Designing a nanobody against 5-hydroxyisourate hydrolase

A phenylalanine is the landmark of this site, a lone aromatic side chain on a strand rich in valine and isoleucine, with an arginine nearby. The target is 5-hydroxyisourate hydrolase from Candidatus Kentron sp. LFY, possibly just one domain of it, and the binder is a 112-residue nanobody. All structures and changes in binding described here are computed, not measured.

Target sequence: MMNISVHILDMADGRGATEVPIRLEREISPGQSIVVFVGITLPDGRRMDLLPKKAPMGIYRMIIDSGAYFARRDIVARFPRILITFRADQDVNYHLPVYIGPHAFQTYRGS

Starting nanobody: EVQLVESGGGLVQAGGSLRLSCVASGIISYENLLAWYRQPPGNERDWVATIERGHSQYADSVKGRFTVSRDNAKNTLYLQMNSLEPEDTATYYCWDWDNNIWGQGTLVTVSS

Computed backbone of the complex, before any changes:
Amino acid sequence: MMNISVHILDMADGRGATEVPIRLEREISPGQSIVVFVGITLPDGRRMDLLPKKAPMGIYRMIIDSGAYFARRDIVARFPRILITFRADQDVNYHLPVYIGPHAFQTYRGS
Amino acid sequence: EVQLVESGGGLVQAGGSLRLSCVASGIISYENLLAWYRQPPGNERDWVATIERGHSQYADSVKGRFTVSRDNAKNTLYLQMNSLEPEDTATYYCWDWDNNIWGQGTLVTVSS
Repeated sequence: MMNISVHILDMADGRGATEVPIRLEREISPGQSIVVFVGITLPDGRRMDLLPKKAPMGIYRMIIDSGAYFARRDIVARFPRILITFRADQDVNYHLPVYIGPHAFQTYRGS
Repeated sequence: EVQLVESGGGLVQAGGSLRLSCVASGIISYENLLAWYRQPPGNERDWVATIERGHSQYADSVKGRFTVSRDNAKNTLYLQMNSLEPEDTATYYCWDWDNNIWGQGTLVTVSS
């Protein structure tokens, strides 16, 4: 069954970025989306199985509130929000590793 | 095996209020992510509100009108809905992400 997971890591120490607000949206038509998950990362910076059972394939967008994470640390992030749009078109788990810093972020295809 | 049961739905006039309840059959940890979703007639289930570890978040369409809360002693999740609009008409579902279970839903109909 297709699903999506995220692992957010703090660039400064390579540790999981805890309690980072995340939102996952699915595009239903150009310019129109529904919100399928809203939550925070767990203490290790992960959130697995973001989609409920029988989630459709399609175009998904992960919104990461990096700004809220760094604000708790008294840091003003250059990238207050990070948006990652990706295609989930196979019956596999799509893992998104994301490294965040105040002045940079990086992601890649983890699965 | 935890089961969720929603109640409190019904017919209400626009501008009115309703309070939905979602009762769990077992203990739900404070750390569980609990959420309300709604499915309007002929549409997909869409997110309404989440409560998790003392954080509450709301869809823009309901912000300021709806309040999610929980009573851990009663294993109950609530959705207080104020200033209801016809567009709020939907079947409302609670979701426990940690146990990956949904309730059966409760219908809310808002008449103009």

Numbering runs sequentially along each chain, without an antibody scheme. Every substitution is in the binder, and target residues are marked as such. At the outset, binder framework residues Y37, D46 and W47 hydrogen-bond to the backbone of target V35 and V36, while L33, W95 and W97 gather around the phenylalanine, target F37. Each mutant is made from the running best, initially the starting design, and compared with it.

Mutant 1. Problem: What follows from E to P at position 52, R to K at 53, W to F at 97 and D to S at 98? E52 forms a salt bridge with target R47 and hydrogen-bonds to the target I40 backbone. W97 rests against target F37 and R47, while R53 and D98 hardly reach the target. Solution: The set is predicted to impair binding severely, and no reliable complex emerges. Proline cannot supply the salt bridge, but any of the four changes could be responsible.

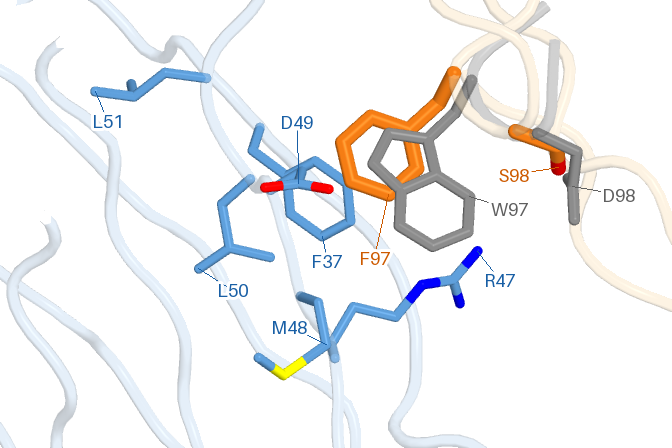
W to F at 97 and D to S at 98 on the earlier pose near target F37 and R47, with old side chains gray, new ones orange and target residues blue. Throughout, dashed lines are the polar contacts of just the one model drawn; the text follows the consensus of the predictions, so the two can differ.

Mutant 2. Problem: In CDR1, L33 lies against target F37 and R47. How does L to K at position 33 fare? Solution: It is predicted to weaken binding. The lysine keeps the contact with target F37 and hydrogen-bonds to the target V38 backbone, but it brings a positive charge close to target R47. The pose shifts, and E52 loses its bond to target I40. Repulsion between like charges probably outweighs the gains.

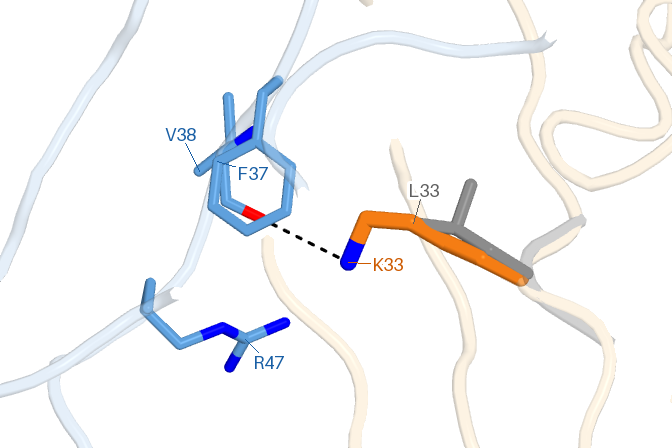
L to K at 33, with the old binder on the new pose, beside target F37, V38 and R47.

Mutant 3. Problem: Take T to I at position 50, E to L at 52, Q to S at 57 and N to Q at 100. T50 hydrogen-bonds to the target V38 backbone, E52 pairs with target R47, Q57 touches target V38, and N100 touches target K53. What happens? Solution: This mutant is far inferior by the score and has no dependable pose. Two polar anchors in CDR2 become hydrocarbon at once, a plausible but unproven cause.

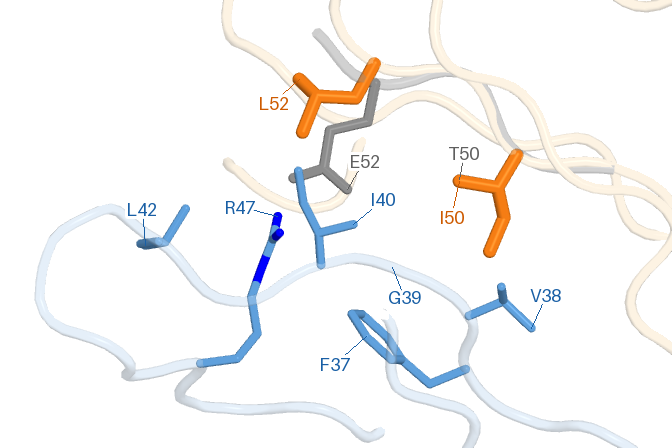
T to I at 50 and E to L at 52 on the earlier pose, near target V38, I40 and R47.

Mutant 4. Problem: What does T to I at position 50 do alone, at the residue bonded to the target V38 backbone? Solution: It is predicted to be very harmful, leaving the binder without a credible placement. Isoleucine keeps threonine's branching but loses the hydroxyl and adds bulk, and either may matter so close to a strand's backbone.

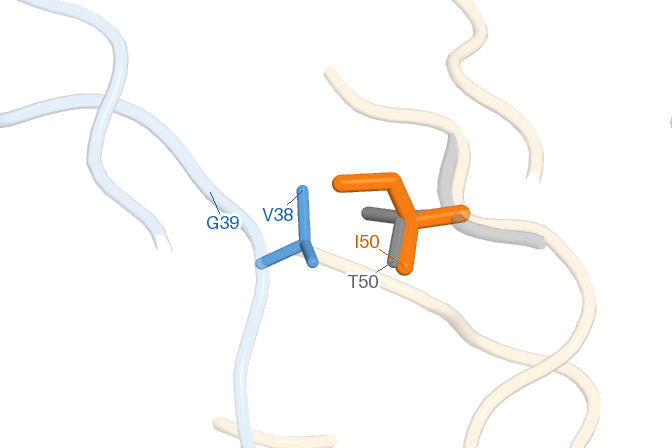
T to I at 50 on the earlier pose, beside target V38 and G39.

Mutant 5. Problem: N100 of CDR3 leans on target K53. What is the effect of N to I at position 100? Solution: Binding is predicted to weaken greatly, and the pose becomes uncertain. One contact explains little, though a purely hydrophobic side chain may be ill suited to this charged target loop.

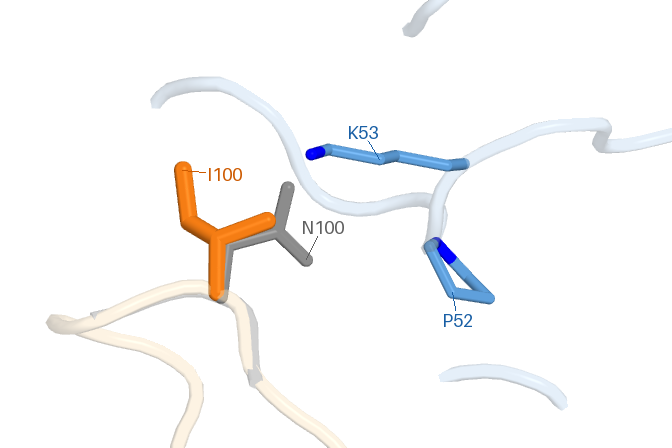
N to I at 100 on the earlier pose, beside target P52 and K53.

Mutant 6. Problem: Consider L to N at position 33, T to N at 50, R to Y at 53 and N to P at 100. The old residues meet target F37 and R47, target V38, target I40 (faintly) and target K53, respectively. How does the combination compare? Solution: It is predicted to impair binding greatly, with no trustworthy complex. It alters positions 50 and 100, both already sensitive, so it says little about asparagine at 33.

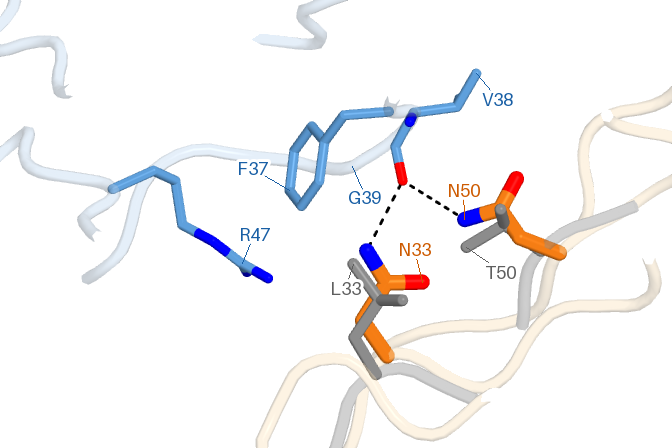
L to N at 33 and T to N at 50, near target F37, V38 and R47.

Mutant 7. Problem: R53 in CDR2 only grazes target I40, L42 and P43. What comes of R to V at position 53? Solution: The substitution is predicted to be very harmful, and no settled pose is found. Such light contacts do not explain the result.

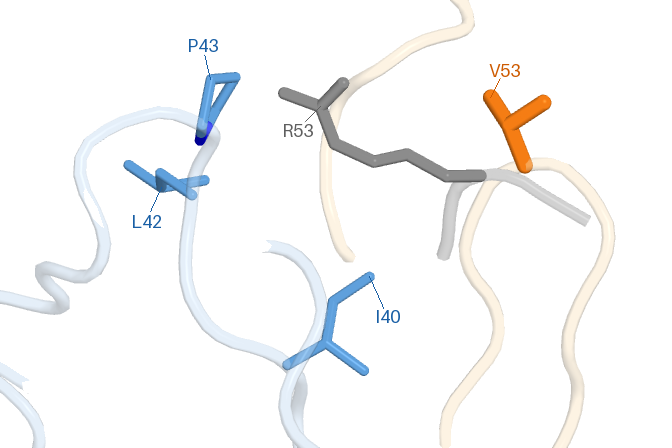
R to V at 53 on the earlier pose, near target I40, L42 and P43.

Mutant 8. Problem: What about L to V at position 33, R to P at 53, H to Q at 55 and N to R at 100? L33 touches target F37 and R47, N100 touches target K53, and R53 and H55 skim target I40. Solution: The mutant is far inferior by the score and cannot be placed with confidence. Proline may distort CDR2, but the four effects cannot be separated.

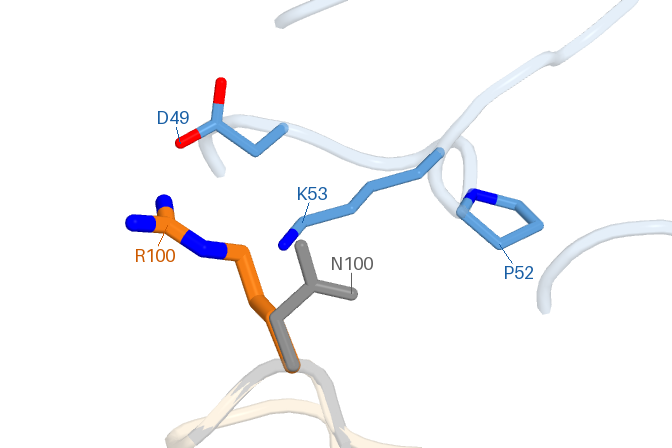
N to R at 100 on the earlier pose, near target D49, P52 and K53.

Mutant 9. Problem: L33 and W95 both contact target F37, T50 bonds to target V38, and H55 brushes target E19 and I40. What results from L to F at position 33, T to V at 50, H to E at 55 and W to R at 95? Solution: Together they are predicted to weaken binding drastically, and no convincing complex forms. Possible causes include the lost hydroxyl at 50, an acid near target E19 and a charge beside target F37.

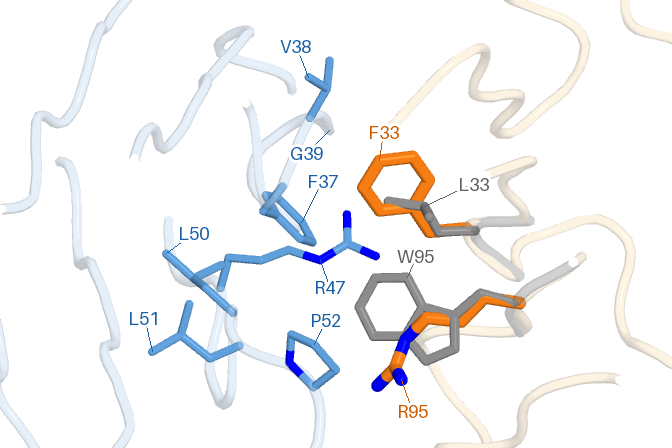
L to F at 33 and W to R at 95 on the earlier pose, around target F37, R47 and P52.

Mutant 10. Problem: How does R to H at position 53 behave, where the arginine just reaches target I40, L42 and P43? Solution: It is predicted to impair binding heavily, again without a reliable pose. Neither valine nor histidine stands in for arginine, so its length or charge may matter in a way the contacts do not reveal.

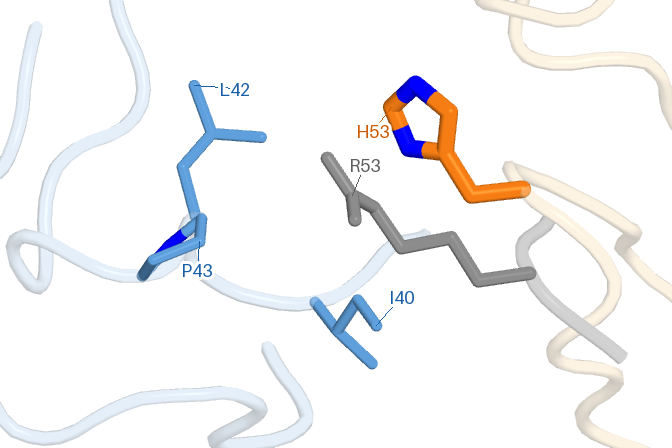
R to H at 53, near target I40, L42 and P43.

Mutant 11. Problem: H55 in CDR2 makes only glancing contact with target E19 and I40. What does H to Y at position 55 do? Solution: It is predicted to improve binding, and this mutant becomes the running best. Y55 now packs against both target residues, although N100 slips away from target K53. The longer aromatic side chain probably spans a gap that histidine leaves open.

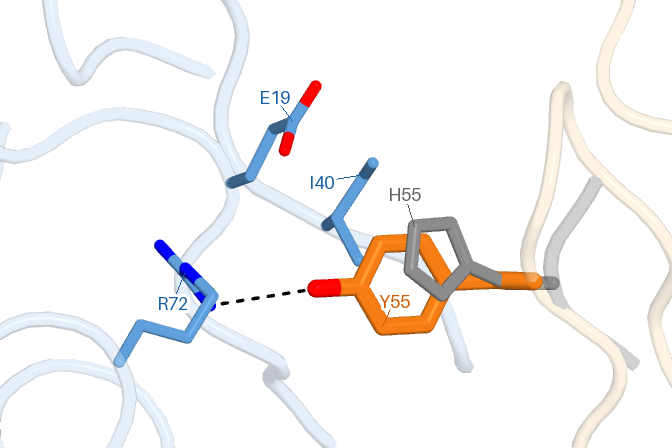
H to Y at 55, near target E19, I40 and R72.

Mutant 12. Problem: With Y55 lying against target E19 and I40, what follows from Y to A at position 55? Solution: The change is predicted to be very harmful, and the pose is no longer dependable. Tyrosine leads histidine and alanine trails badly, which suggests that this position needs a side chain with reach.

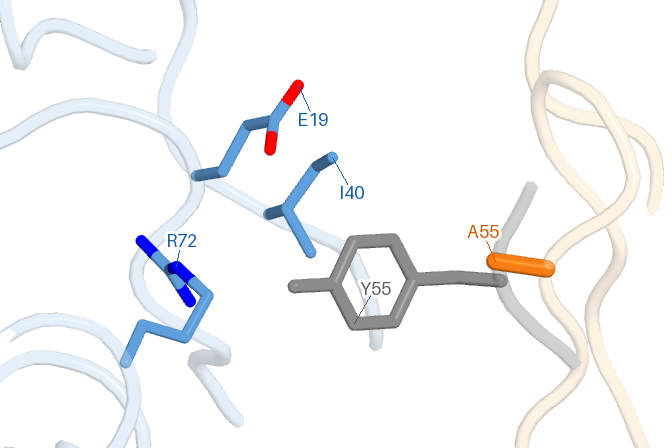
Y to A at 55 on the earlier pose, near target E19, I40 and R72.

Mutant 13. Problem: W97 in CDR3 covers target F37 and R47 and hydrogen-bonds to the target D49 backbone. How does W to I at position 97 compare? Solution: It is far inferior by the score, with no credible complex. Isoleucine is branched and has no side-chain hydrogen-bond donor, so hydrophobicity alone appears insufficient here.

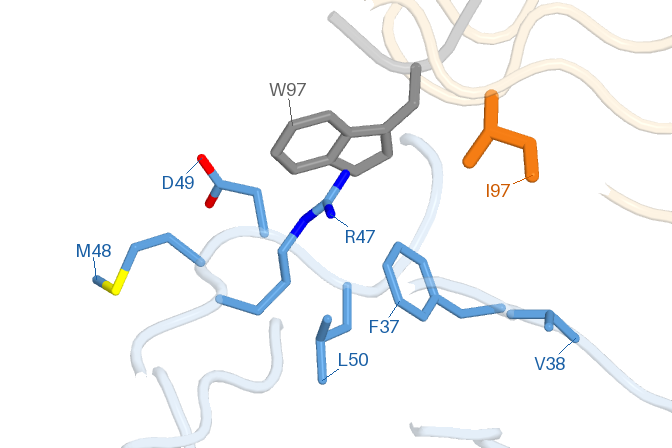
W to I at 97, near target F37, R47 and D49.

Mutant 14. Problem: Q57 in CDR2 touches only target V38. What is the effect of Q to F at position 57? Solution: It is predicted to strengthen binding greatly and joins Y55 in the running best. The ring lies across target P21, V38, G39 and I40. Glycine has no side chain, so it likely leaves a shallow hollow among nonpolar neighbours that suits a flat ring.

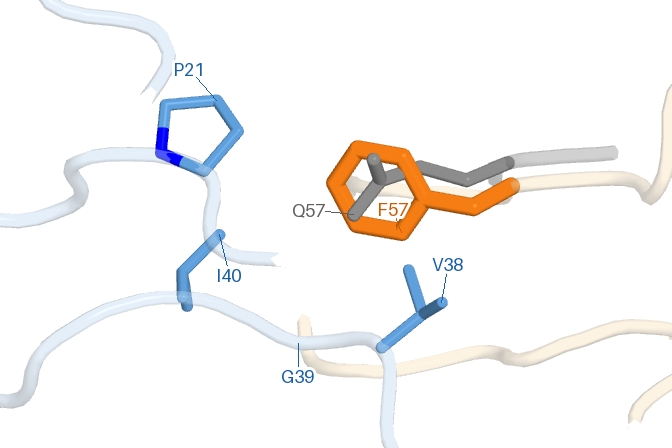
Q to F at 57, beside target P21, V38, G39 and I40.

Mutant 15. Problem: Take E to W at position 52, R to I at 53, Y to N at 55 and W to H at 97. E52 pairs with target R47, R53 grazes target I40, Y55 now hydrogen-bonds to target E19, and W97 contacts target F37, R47 and the M48 and D49 backbone. What happens? Solution: The set is predicted to impair binding severely. H97 keeps the tryptophan's contacts, and D98 gains a salt bridge to target R47. However, W52 packs on target E19 and I40 without the glutamate's polar bonds, I53 has no steady contact, N55 scarcely reaches the target, and F57 leaves target G39. The damage therefore seems to lie in CDR2.

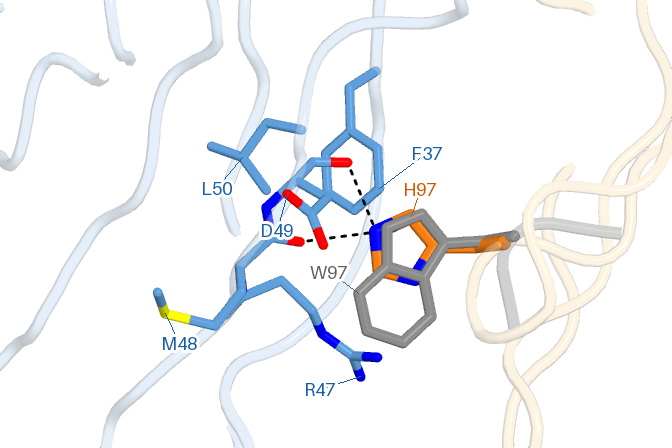
W to H at 97, near target F37, R47, M48 and D49.

Mutant 16. Problem: What comes of L to I at position 33, E to L at 52, R to H at 53 and F to L at 57? L33 and E52 both meet target R47, R53 skims target I40, and F57 covers target P21 and V38 through I40. Solution: Binding is predicted to weaken sharply, with no assured pose. Histidine at 53 is costly alone in mutant 10, and losing the ring at 57 may add to the cost.

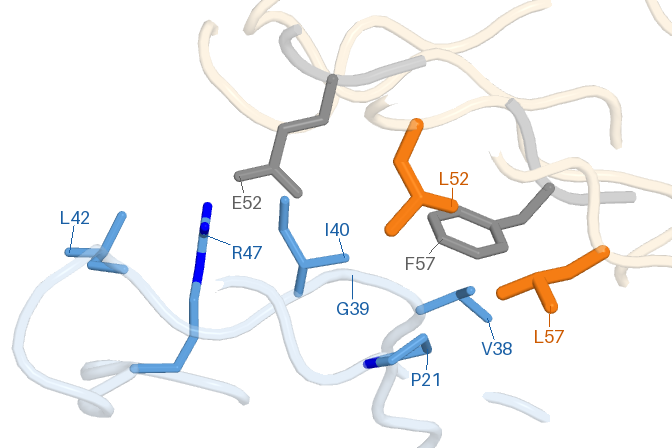
F to L at 57 and E to L at 52, near target P21, V38, I40 and R47.

Mutant 17. Problem: E52 packs on target I40, hydrogen-bonds to its backbone and pairs with target R47. What does E to L at position 52 do alone? Solution: It is predicted to be harmful. Leucine keeps the packing but neither polar bond, and L33 loses touch with target R47. A new salt bridge from R53 to target E19 does not compensate, suggesting that the carboxylate is what position 52 contributes.

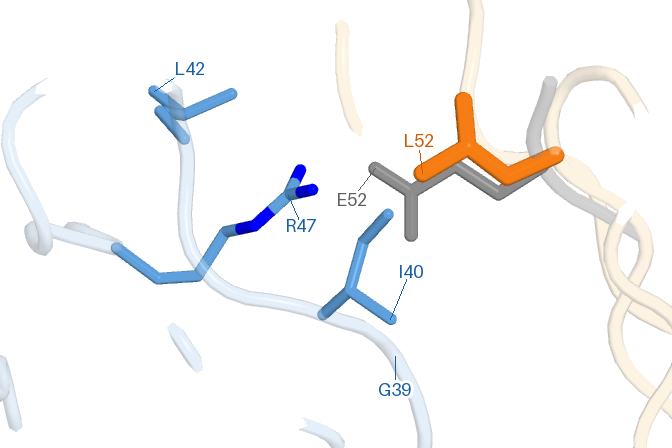
E to L at 52, near target G39, I40 and R47.

Mutant 18. Problem: T50 both packs on target V38 and bonds to its backbone. How does T to L at position 50 fare? Solution: It is predicted to impair binding greatly, leaving no reliable placement. Leucine and isoleucine branch differently yet fare alike, so extra bulk or the missing hydroxyl is the likelier cause.

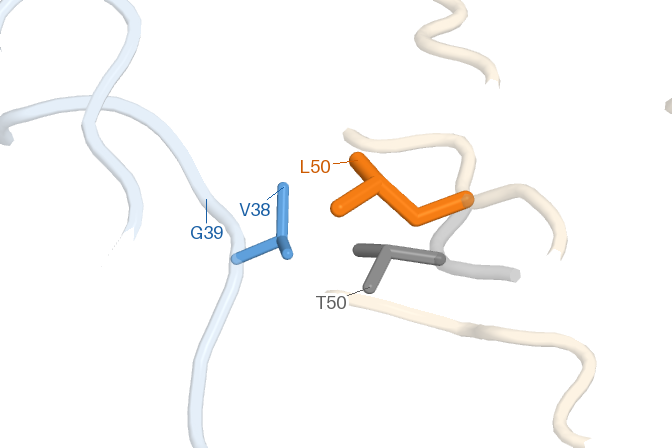
T to L at 50 on the earlier pose, beside target V38 and G39.

Mutant 19. Problem: Consider L to N at position 33, E to D at 52, W to N at 97 and N to K at 100. L33 and W97 contact target F37 and R47, E52 bonds to target I40 and R47, and N100 barely reaches target P52 and K53. How does this compare? Solution: It is superior by the score, and all four substitutions are kept. N33 and N97 both touch target F37, and N33 bonds to the target V38 backbone, as lysine does in mutant 2 but without the charge. D52 preserves both polar bonds and packs on target G39. K100 hydrogen-bonds to the backbone of target D49 and L51. Elsewhere, R53 settles onto target I40 and L42, and Y37 gains a bond to target V35, while D46 loses one and E44 loses its salt bridge to target R26. The new backbone bonds may explain the gain, but no single substitution can be credited.

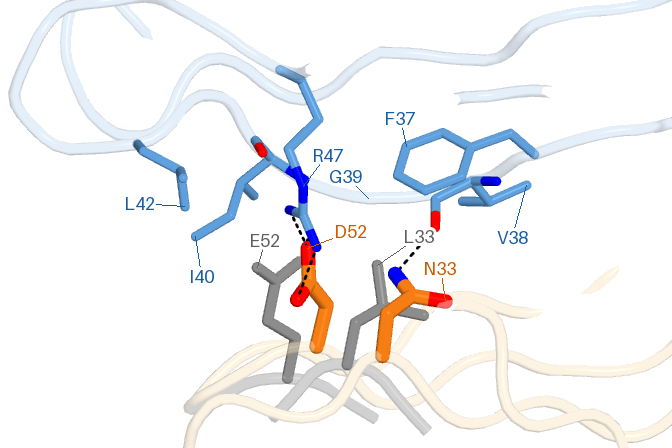
E to D at 52 and L to N at 33, near target F37, V38, I40 and R47.

Mutant 19 is the best design overall. It carries N33, D52, Y55, F57, N97 and K100, has a confidently modelled interface, and is predicted to bind far better than the start.

Final nanobody: EVQLVESGGGLVQAGGSLRLSCVASGIISYENNLAWYRQPPGNERDWVATIDRGYSFYADSVKGRFTVSRDNAKNTLYLQMNSLEPEDTATYYCWDNDNKIWGQGTLVTVSS

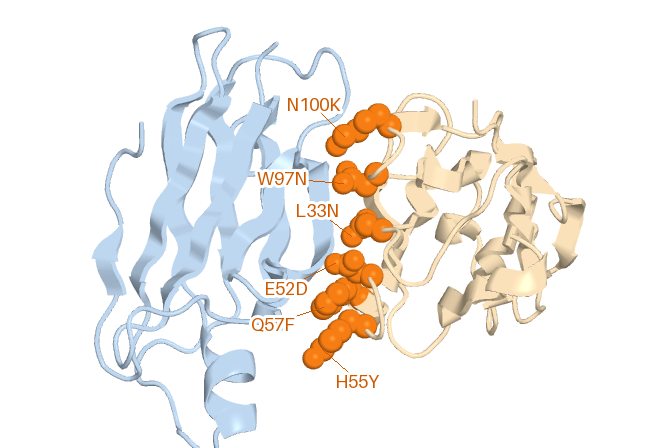
The final complex, with the target pale blue, the binder pale orange and side chains that differ from the start as orange spheres.

What does this target want from a binder? The predictions favor one that follows the target strand from V35 to I40, bonding to its backbone and covering its nonpolar side chains, with framework Y37 and W47 at one end and CDR2 at the other. The clearest gains come from aromatics: phenylalanine at 57 over target P21, V38, G39 and I40, and tyrosine at 55 against target E19 and I40. The predictions also favor an acid at 52 for target R47, a small threonine at 50 and, for less evident reasons, arginine at 53. Asparagines at 33 and 97 beside target F37, and lysine at 100 reaching the target loop, are supported only as a group with D52. They disfavor a positive charge at 33, larger aliphatic residues at 50, leucine at 52, valine or histidine at 53, alanine at 55, and isoleucine at 97 or 100.